# Shaping a minibinder against a TIM-barrel protein

A loop phenylalanine, next to a proline, is the landmark of this site on a TIM-barrel domain-containing protein from Hyphomicrobiales. The binder has 63 residues and two helices. All structures and binding outcomes here are computed, and none comes from an experiment.

Target sequence: MSRSGSAKCIQIYAPSLLHLPQGSPLVMATLPVIDWNDCLLQALRTGCEGRRELAYAAMVMVDPFACWEDFADLLQERGLSGVINFPPASVVEQATVAGTIDAGQETEFRRLEWFGSLGFRTIFATSTNHAIAVAQDRLRISLDAILYVSPAALEVPIRDEIELVAAHGSLAADQSPSLPVYELRAPDA

Starting binder: RYERTEEEVLEEMEILKDVMFKASKRVFKYITGEEMTEEEKEIARAIVDAIVEEIMERYLARR

Replacements are always in the binder. Each design is built on, and compared with, the best so far, called the working design.

## Glutamate 12 to leucine, valine 27 to isoleucine

Q: Binder Glu12 touches target Pro64 and forms a salt bridge with target Arg111; binder Val27 meets target Leu31. What do these replacements do?

A: Computed binding goes down, and no reliable pose emerges. Losing the salt bridge may contribute, though neither replacement is tested alone.

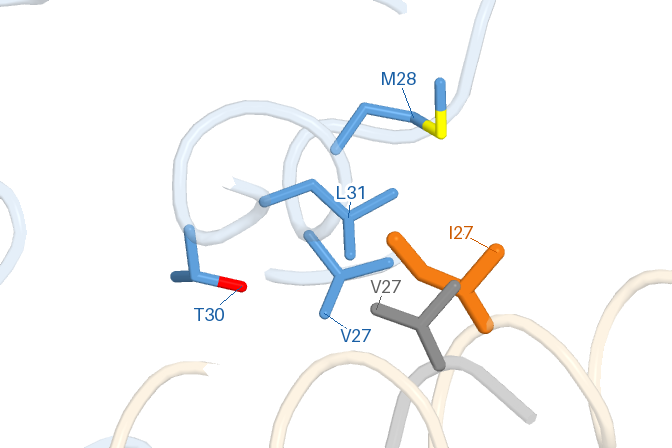
Valine 27 to isoleucine, old side chain gray and new orange, with target Val27, Met28, Thr30 and Leu31 in blue. The close-ups each come from a single predicted structure, whose polar contacts are dashed; the text goes by what most predictions agree on, which may be fewer bonds.

## Arginine 4 to valine, glutamate 12 to aspartate

Q: Arg4 hydrogen-bonds to the target's Pro64 backbone, and Glu12 pairs with target Arg111. What if both shorten?

A: The pair is predicted to impair binding, leaving the pose uncertain. Aspartate keeps the charge, so reach or the change at position 4 may matter.

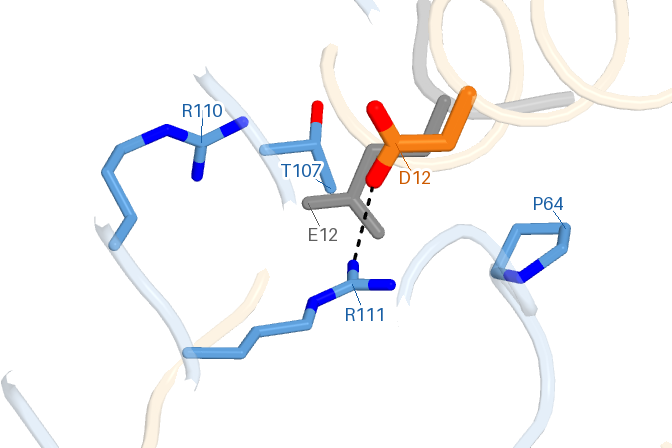
Glutamate 12 to aspartate, near target Pro64 and Arg111.

## Arginine 4 to lysine

Q: Arg4 bonds to the target backbone near the similarly charged target Arg111. How does lysine compare?

A: Computed binding falls. Without a dependable pose the cause is unclear, but positive charge alone seems insufficient.

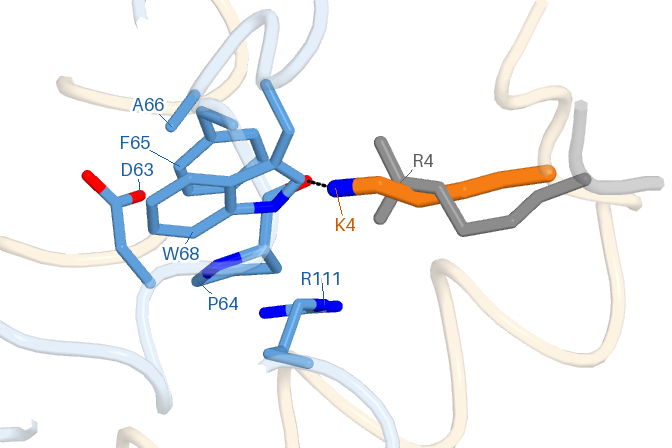
Arginine 4 to lysine, near target Pro64 and Arg111.

## Isoleucine 15 to serine, arginine 62 to histidine

Q: Ile15 rests on target Ala103, while Arg62 grazes target Phe65. What follows when both change?

A: Predicted binding weakens, and the binder cannot be placed reliably. Small, polar serine may give up useful nonpolar contact.

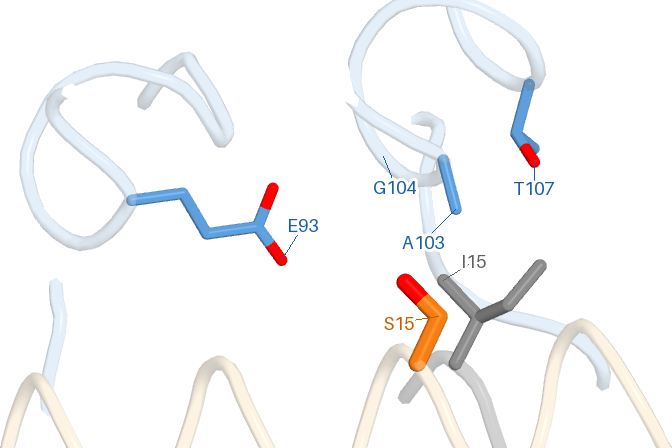
Isoleucine 15 to serine, near target Ala103.

## Glutamate 12 to phenylalanine, isoleucine 51 to methionine, methionine 56 to tryptophan

Q: Glu12 pairs with target Arg111, Ile51 brushes target Pro32, and Met56 meets target Phe65. How does this trio fare?

A: Computed binding drops sharply, with no trustworthy pose. The lost charge or the two bulky rings could be responsible.

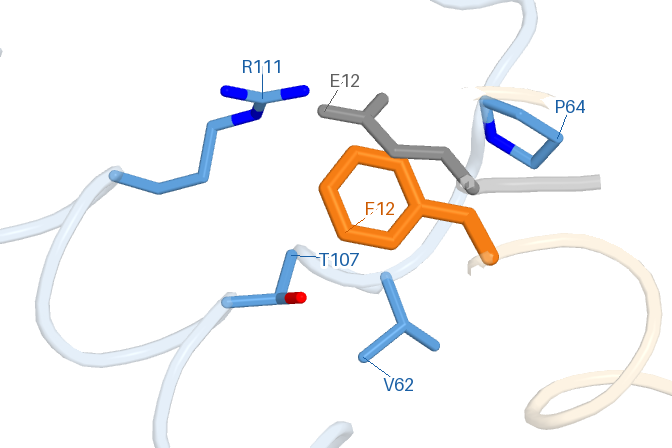
Glutamate 12 to phenylalanine, near target Pro64 and Arg111.

## Valine 19 to isoleucine

Q: Val19, in the first helix, touches target Glu93. What does one more carbon do?

A: Computed binding goes up, and this becomes the working design. Ile19 keeps that contact and also reaches target Val62, probably filling nonpolar space.

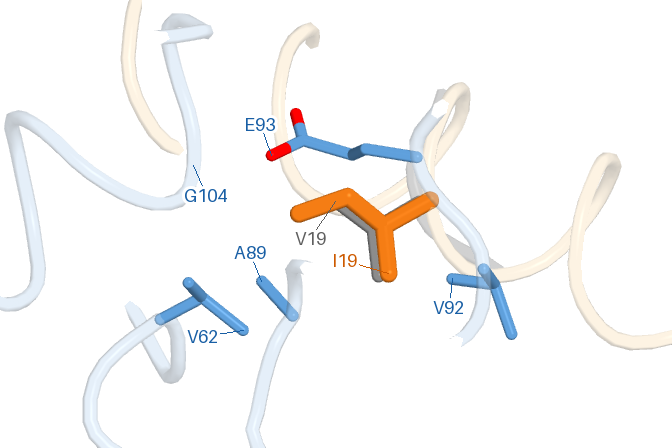
Valine 19 to isoleucine, near target Val62 and Glu93.

## Arginine 4 to leucine

Q: Arg4, in the binder's opening loop, hydrogen-bonds to target Pro64. What if it becomes nonpolar?

A: Predicted binding is about level, so Arg4 stays. Leucine lies against the proline; this contact and relief of repulsion from target Arg111 may offset the lost bond.

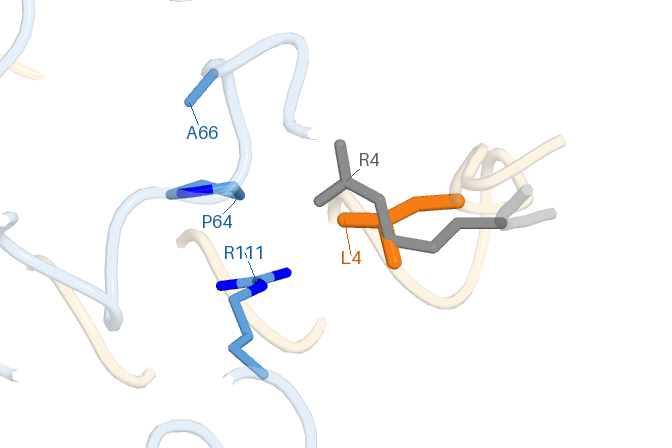
Arginine 4 to leucine, near target Pro64 and Arg111.

## Isoleucine 19 to tyrosine, tyrosine 30 to phenylalanine

Q: Ile19 touches target Val62 and Glu93; Tyr30 touches target Pro25, Val27 and Glu155. What comes of adding a ring at one and removing a hydroxyl at the other?

A: Computed binding hardly moves, and neither is kept. Tyr19 trades target Glu93 for Val33, Ala89 and Val92. Phe30 retains the same partners, suggesting that the ring supplies those contacts.

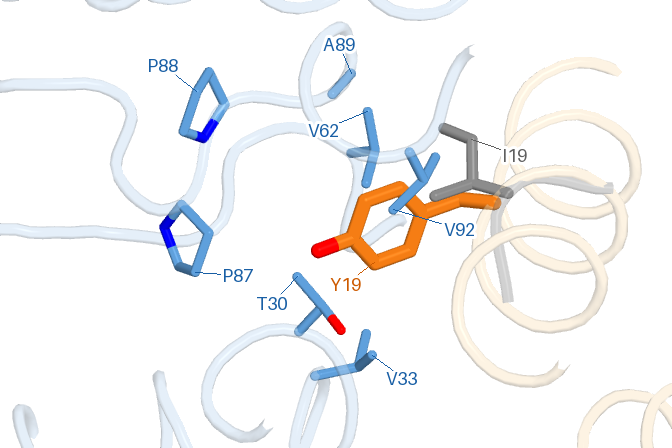
Isoleucine 19 to tyrosine, near target Val33, Val62, Ala89 and Val92.

## Arginine 1 to glutamate, isoleucine 55 to arginine

Q: Arg1 forms a salt bridge with target Glu69, and Ile55, in the second helix, meets target Phe65. What do the new charges do?

A: They are predicted to improve binding, and both carry forward. Arg55 still touches Phe65, hydrogen-bonds to the target backbone at Pro32 and Ile34, and forms a salt bridge with target Asp35, as does binder Arg58. These gains plausibly outweigh placing Glu1 beside the negative target Glu69.

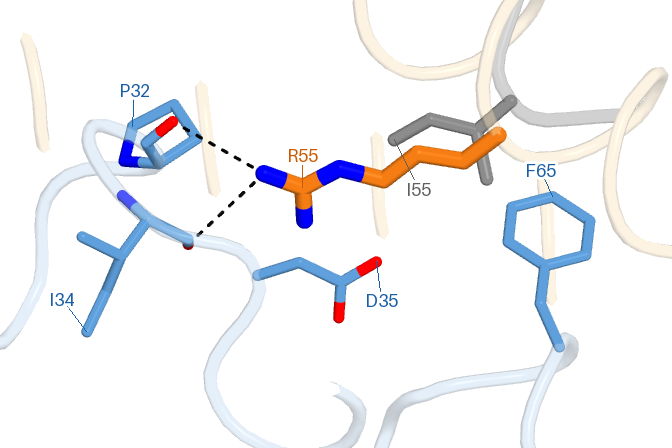
Isoleucine 55 to arginine, near target Pro32, Ile34, Asp35 and Phe65.

## Glutamate 1 to serine, arginine 26 to leucine, methionine 56 to tyrosine

Q: Glu1 adjoins target Glu69, Arg26 touches target Val27 and bonds to its Val91 backbone, and Met56 meets target Phe65. What is the combined effect?

A: Computed binding rises, and all three enter the working design. Ser1 only skims Glu69, while Leu26 and Tyr56 keep contact with target Val27 and Phe65, respectively. Less repulsion, nonpolar matching and aromatic packing could each contribute.

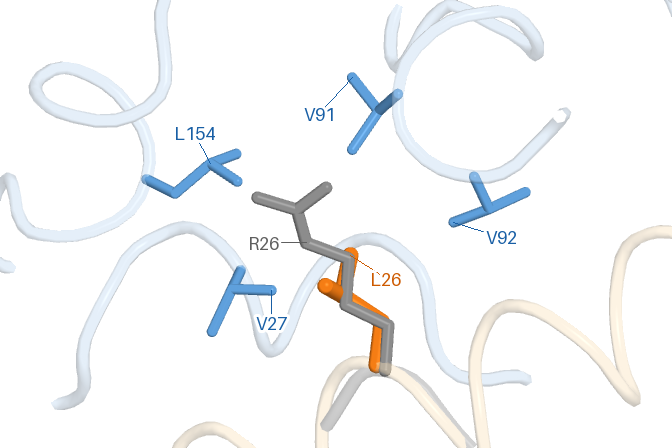
Arginine 26 to leucine, near target Val27 and Val91.

## Glutamate 12 to alanine, lysine 22 to methionine, tyrosine 56 to isoleucine

Q: Glu12 pairs with target Arg111, Lys22 touches target Val92, and Tyr56 meets target Phe65. What if all become nonpolar?

A: Predicted binding falls steeply. Met22 adds target Glu93 and Ile56 still reaches Phe65, but the salt bridge and the aromatic partner are gone, and either loss may be costly.

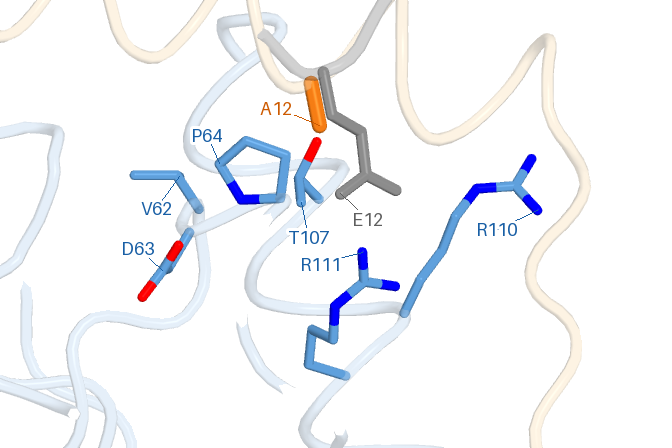
Glutamate 12 to alanine, near target Pro64 and Arg111.

## Methionine 13 to serine

Q: Met13 lies against target Phe65. How does a small polar residue compare?

A: Computed binding goes far down, and no convincing pose remains. Serine is probably too short and polar to cover the ring.

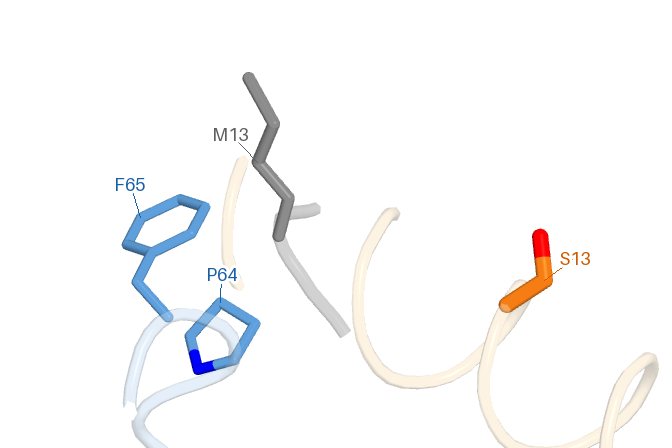
Methionine 13 to serine, laid onto the earlier design's pose, near target Pro64 and Phe65.

## Tyrosine 2 to leucine, arginine 4 to valine, alanine 23 to isoleucine

Q: Tyr2 touches target Trp68, Glu69 and Trp114, with hydrogen bonds to Glu69 and Arg111. Arg4 bonds to target Pro64, and Ala23 meets target Thr30. What do branched side chains do here?

A: Modelled binding declines. Leu2 keeps the tryptophans but loses the hydrogen bonds, and Val4 makes no lasting contact. Ile23 adds target Leu31 and Val92, while binder Ile19 loses Val92. The missing bonds may explain the decline.

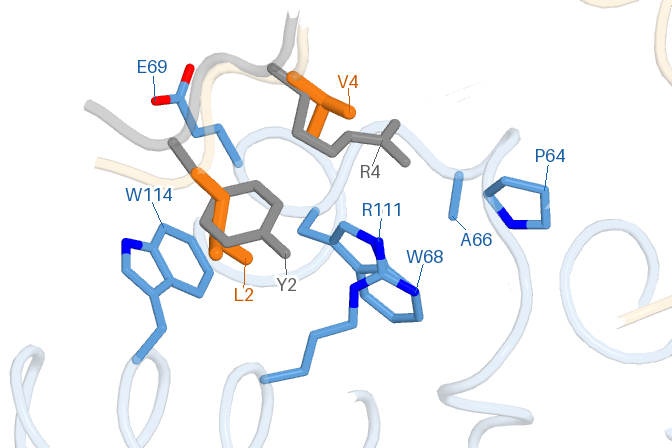
Tyrosine 2 to leucine and arginine 4 to valine, near target Pro64, Trp68, Arg111 and Trp114.

## Glutamate 3 to lysine, methionine 13 to phenylalanine, alanine 23 to leucine

Q: Glu3 has no stable target partner, Met13 meets target Phe65, and Ala23 meets target Thr30. What happens with a charge reversal and two larger residues?

A: They are predicted to impair binding greatly. Phe13 still touches Phe65, and Leu23 gains target Val92 as binder Ile19 loses it. Crowding is possible, but the contacts do not explain so large a drop.

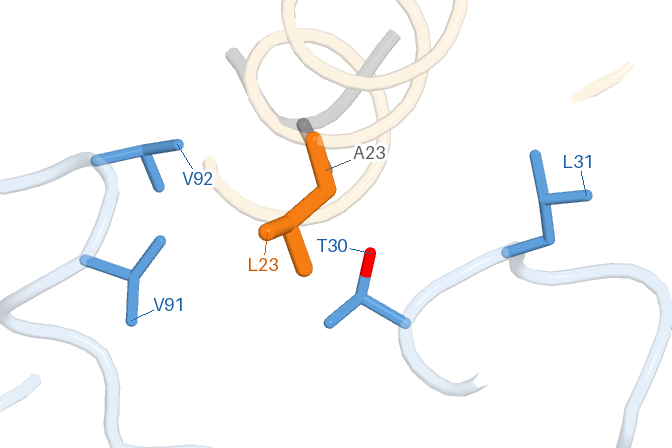
Alanine 23 to leucine, near target Thr30 and Val92.

## Valine 27 to phenylalanine

Q: Binder Val27 touches the target's own Val27 and Leu31. What does a ring change?

A: Computed binding holds about steady, so valine stays. The ring also reaches target Met28, apparently without net benefit.

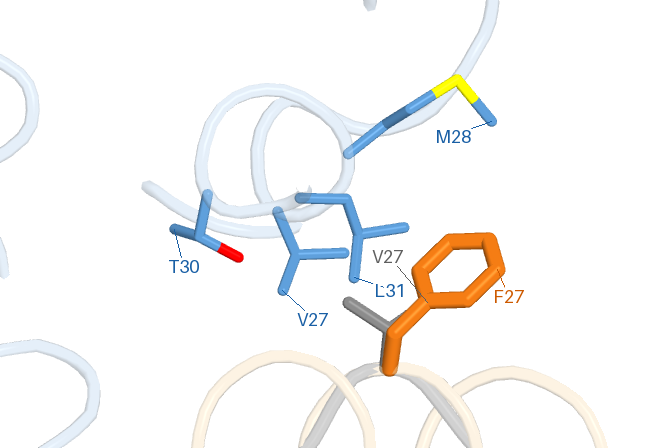
Valine 27 to phenylalanine, near target Val27, Met28 and Leu31.

## Leucine 16 to methionine

Q: Leu16 rests on target Pro64. How does a more flexible chain fare?

A: Predicted binding is essentially unchanged, and leucine remains. Met16 keeps the proline and adds target Asp63, suggesting that either nonpolar chain serves.

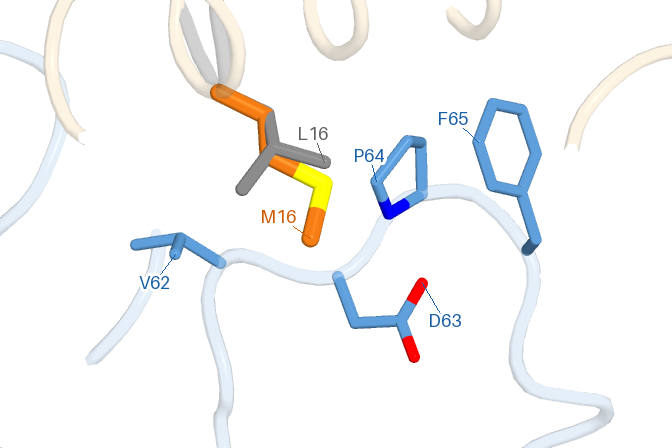
Leucine 16 to methionine, near target Asp63 and Pro64.

## Glutamate 12 to aspartate, lysine 22 to arginine, alanine 23 to glycine

Q: These binder residues contact target Arg111, Val92 and Thr30, respectively. What do charge-preserving replacements do?

A: Computed binding goes down. Asp12 keeps the salt bridge, Arg22 keeps Val92, and the Gly23 backbone bonds to Thr30. Elsewhere, Ile19 loses target Glu93 and Arg55 loses its bond to target Ile34. The shorter acid may shift the binder, or glycine may loosen its helix.

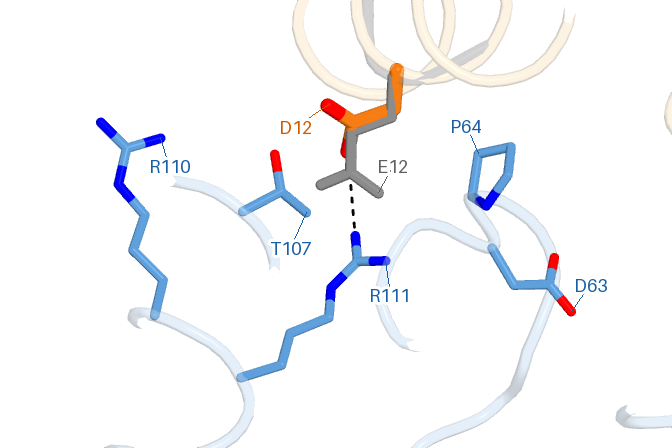
Glutamate 12 to aspartate, near target Pro64 and Arg111.

## Glutamate 12 to asparagine, lysine 22 to arginine

Q: Glu12 pairs with target Arg111, and Lys22 touches target Val92. What follows with a neutral amide and a larger base?

A: Predicted binding decreases. Asn12 still meets target Pro64 and Arg22 still meets Val92, making the missing salt bridge the likelier cause, though it is not isolated.

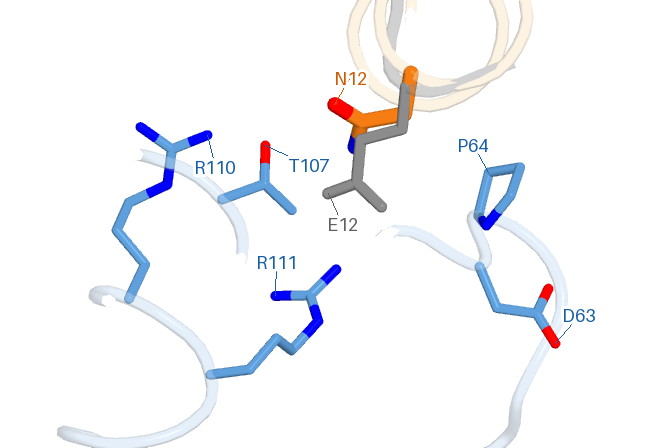
Glutamate 12 to asparagine, near target Pro64 and Arg111.

## What this target wants from a binder

The best design differs from the start by Ser1, Ile19, Leu26, Arg55 and Tyr56. Its computed binding is far better, and its interface is confidently predicted.

Final binder: SYERTEEEVLEEMEILKDIMFKASKLVFKYITGEEMTEEEKEIARAIVDAIVEERYERYLARR

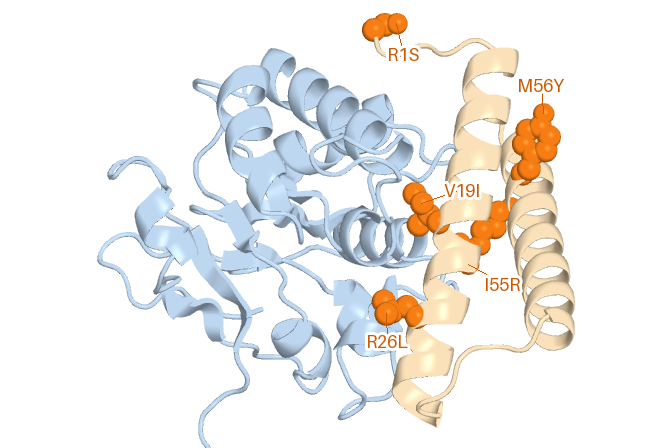
The final complex, with the target pale blue, the binder pale orange and side chains that differ from the start as orange spheres.

The predictions favor surrounding target Phe65 with binder Met13, Val52, Arg55, Tyr56 and Tyr59, with the clearest evidence for Met13. Along the binder's first helix, they favor nonpolar side chains at 15, 16, 19, 26 and 27, notably isoleucine over valine at 19. Extra contacts from 16 or 27 bring no predicted gain.

The favored polar contacts are binder Glu12 with target Arg111, binder Tyr2 with target Glu69 and Arg111, and binder Arg55 and Arg58 with the target loop from Pro32 to Asp35. Binder position 4 accepts arginine or leucine.

The predictions argue against serine at 13 and lysine at 4. Every design that replaces Tyr2, Glu12, Ile15, Lys22 or Ala23 also has lower computed binding, so keeping them is prudent, although none is replaced on its own.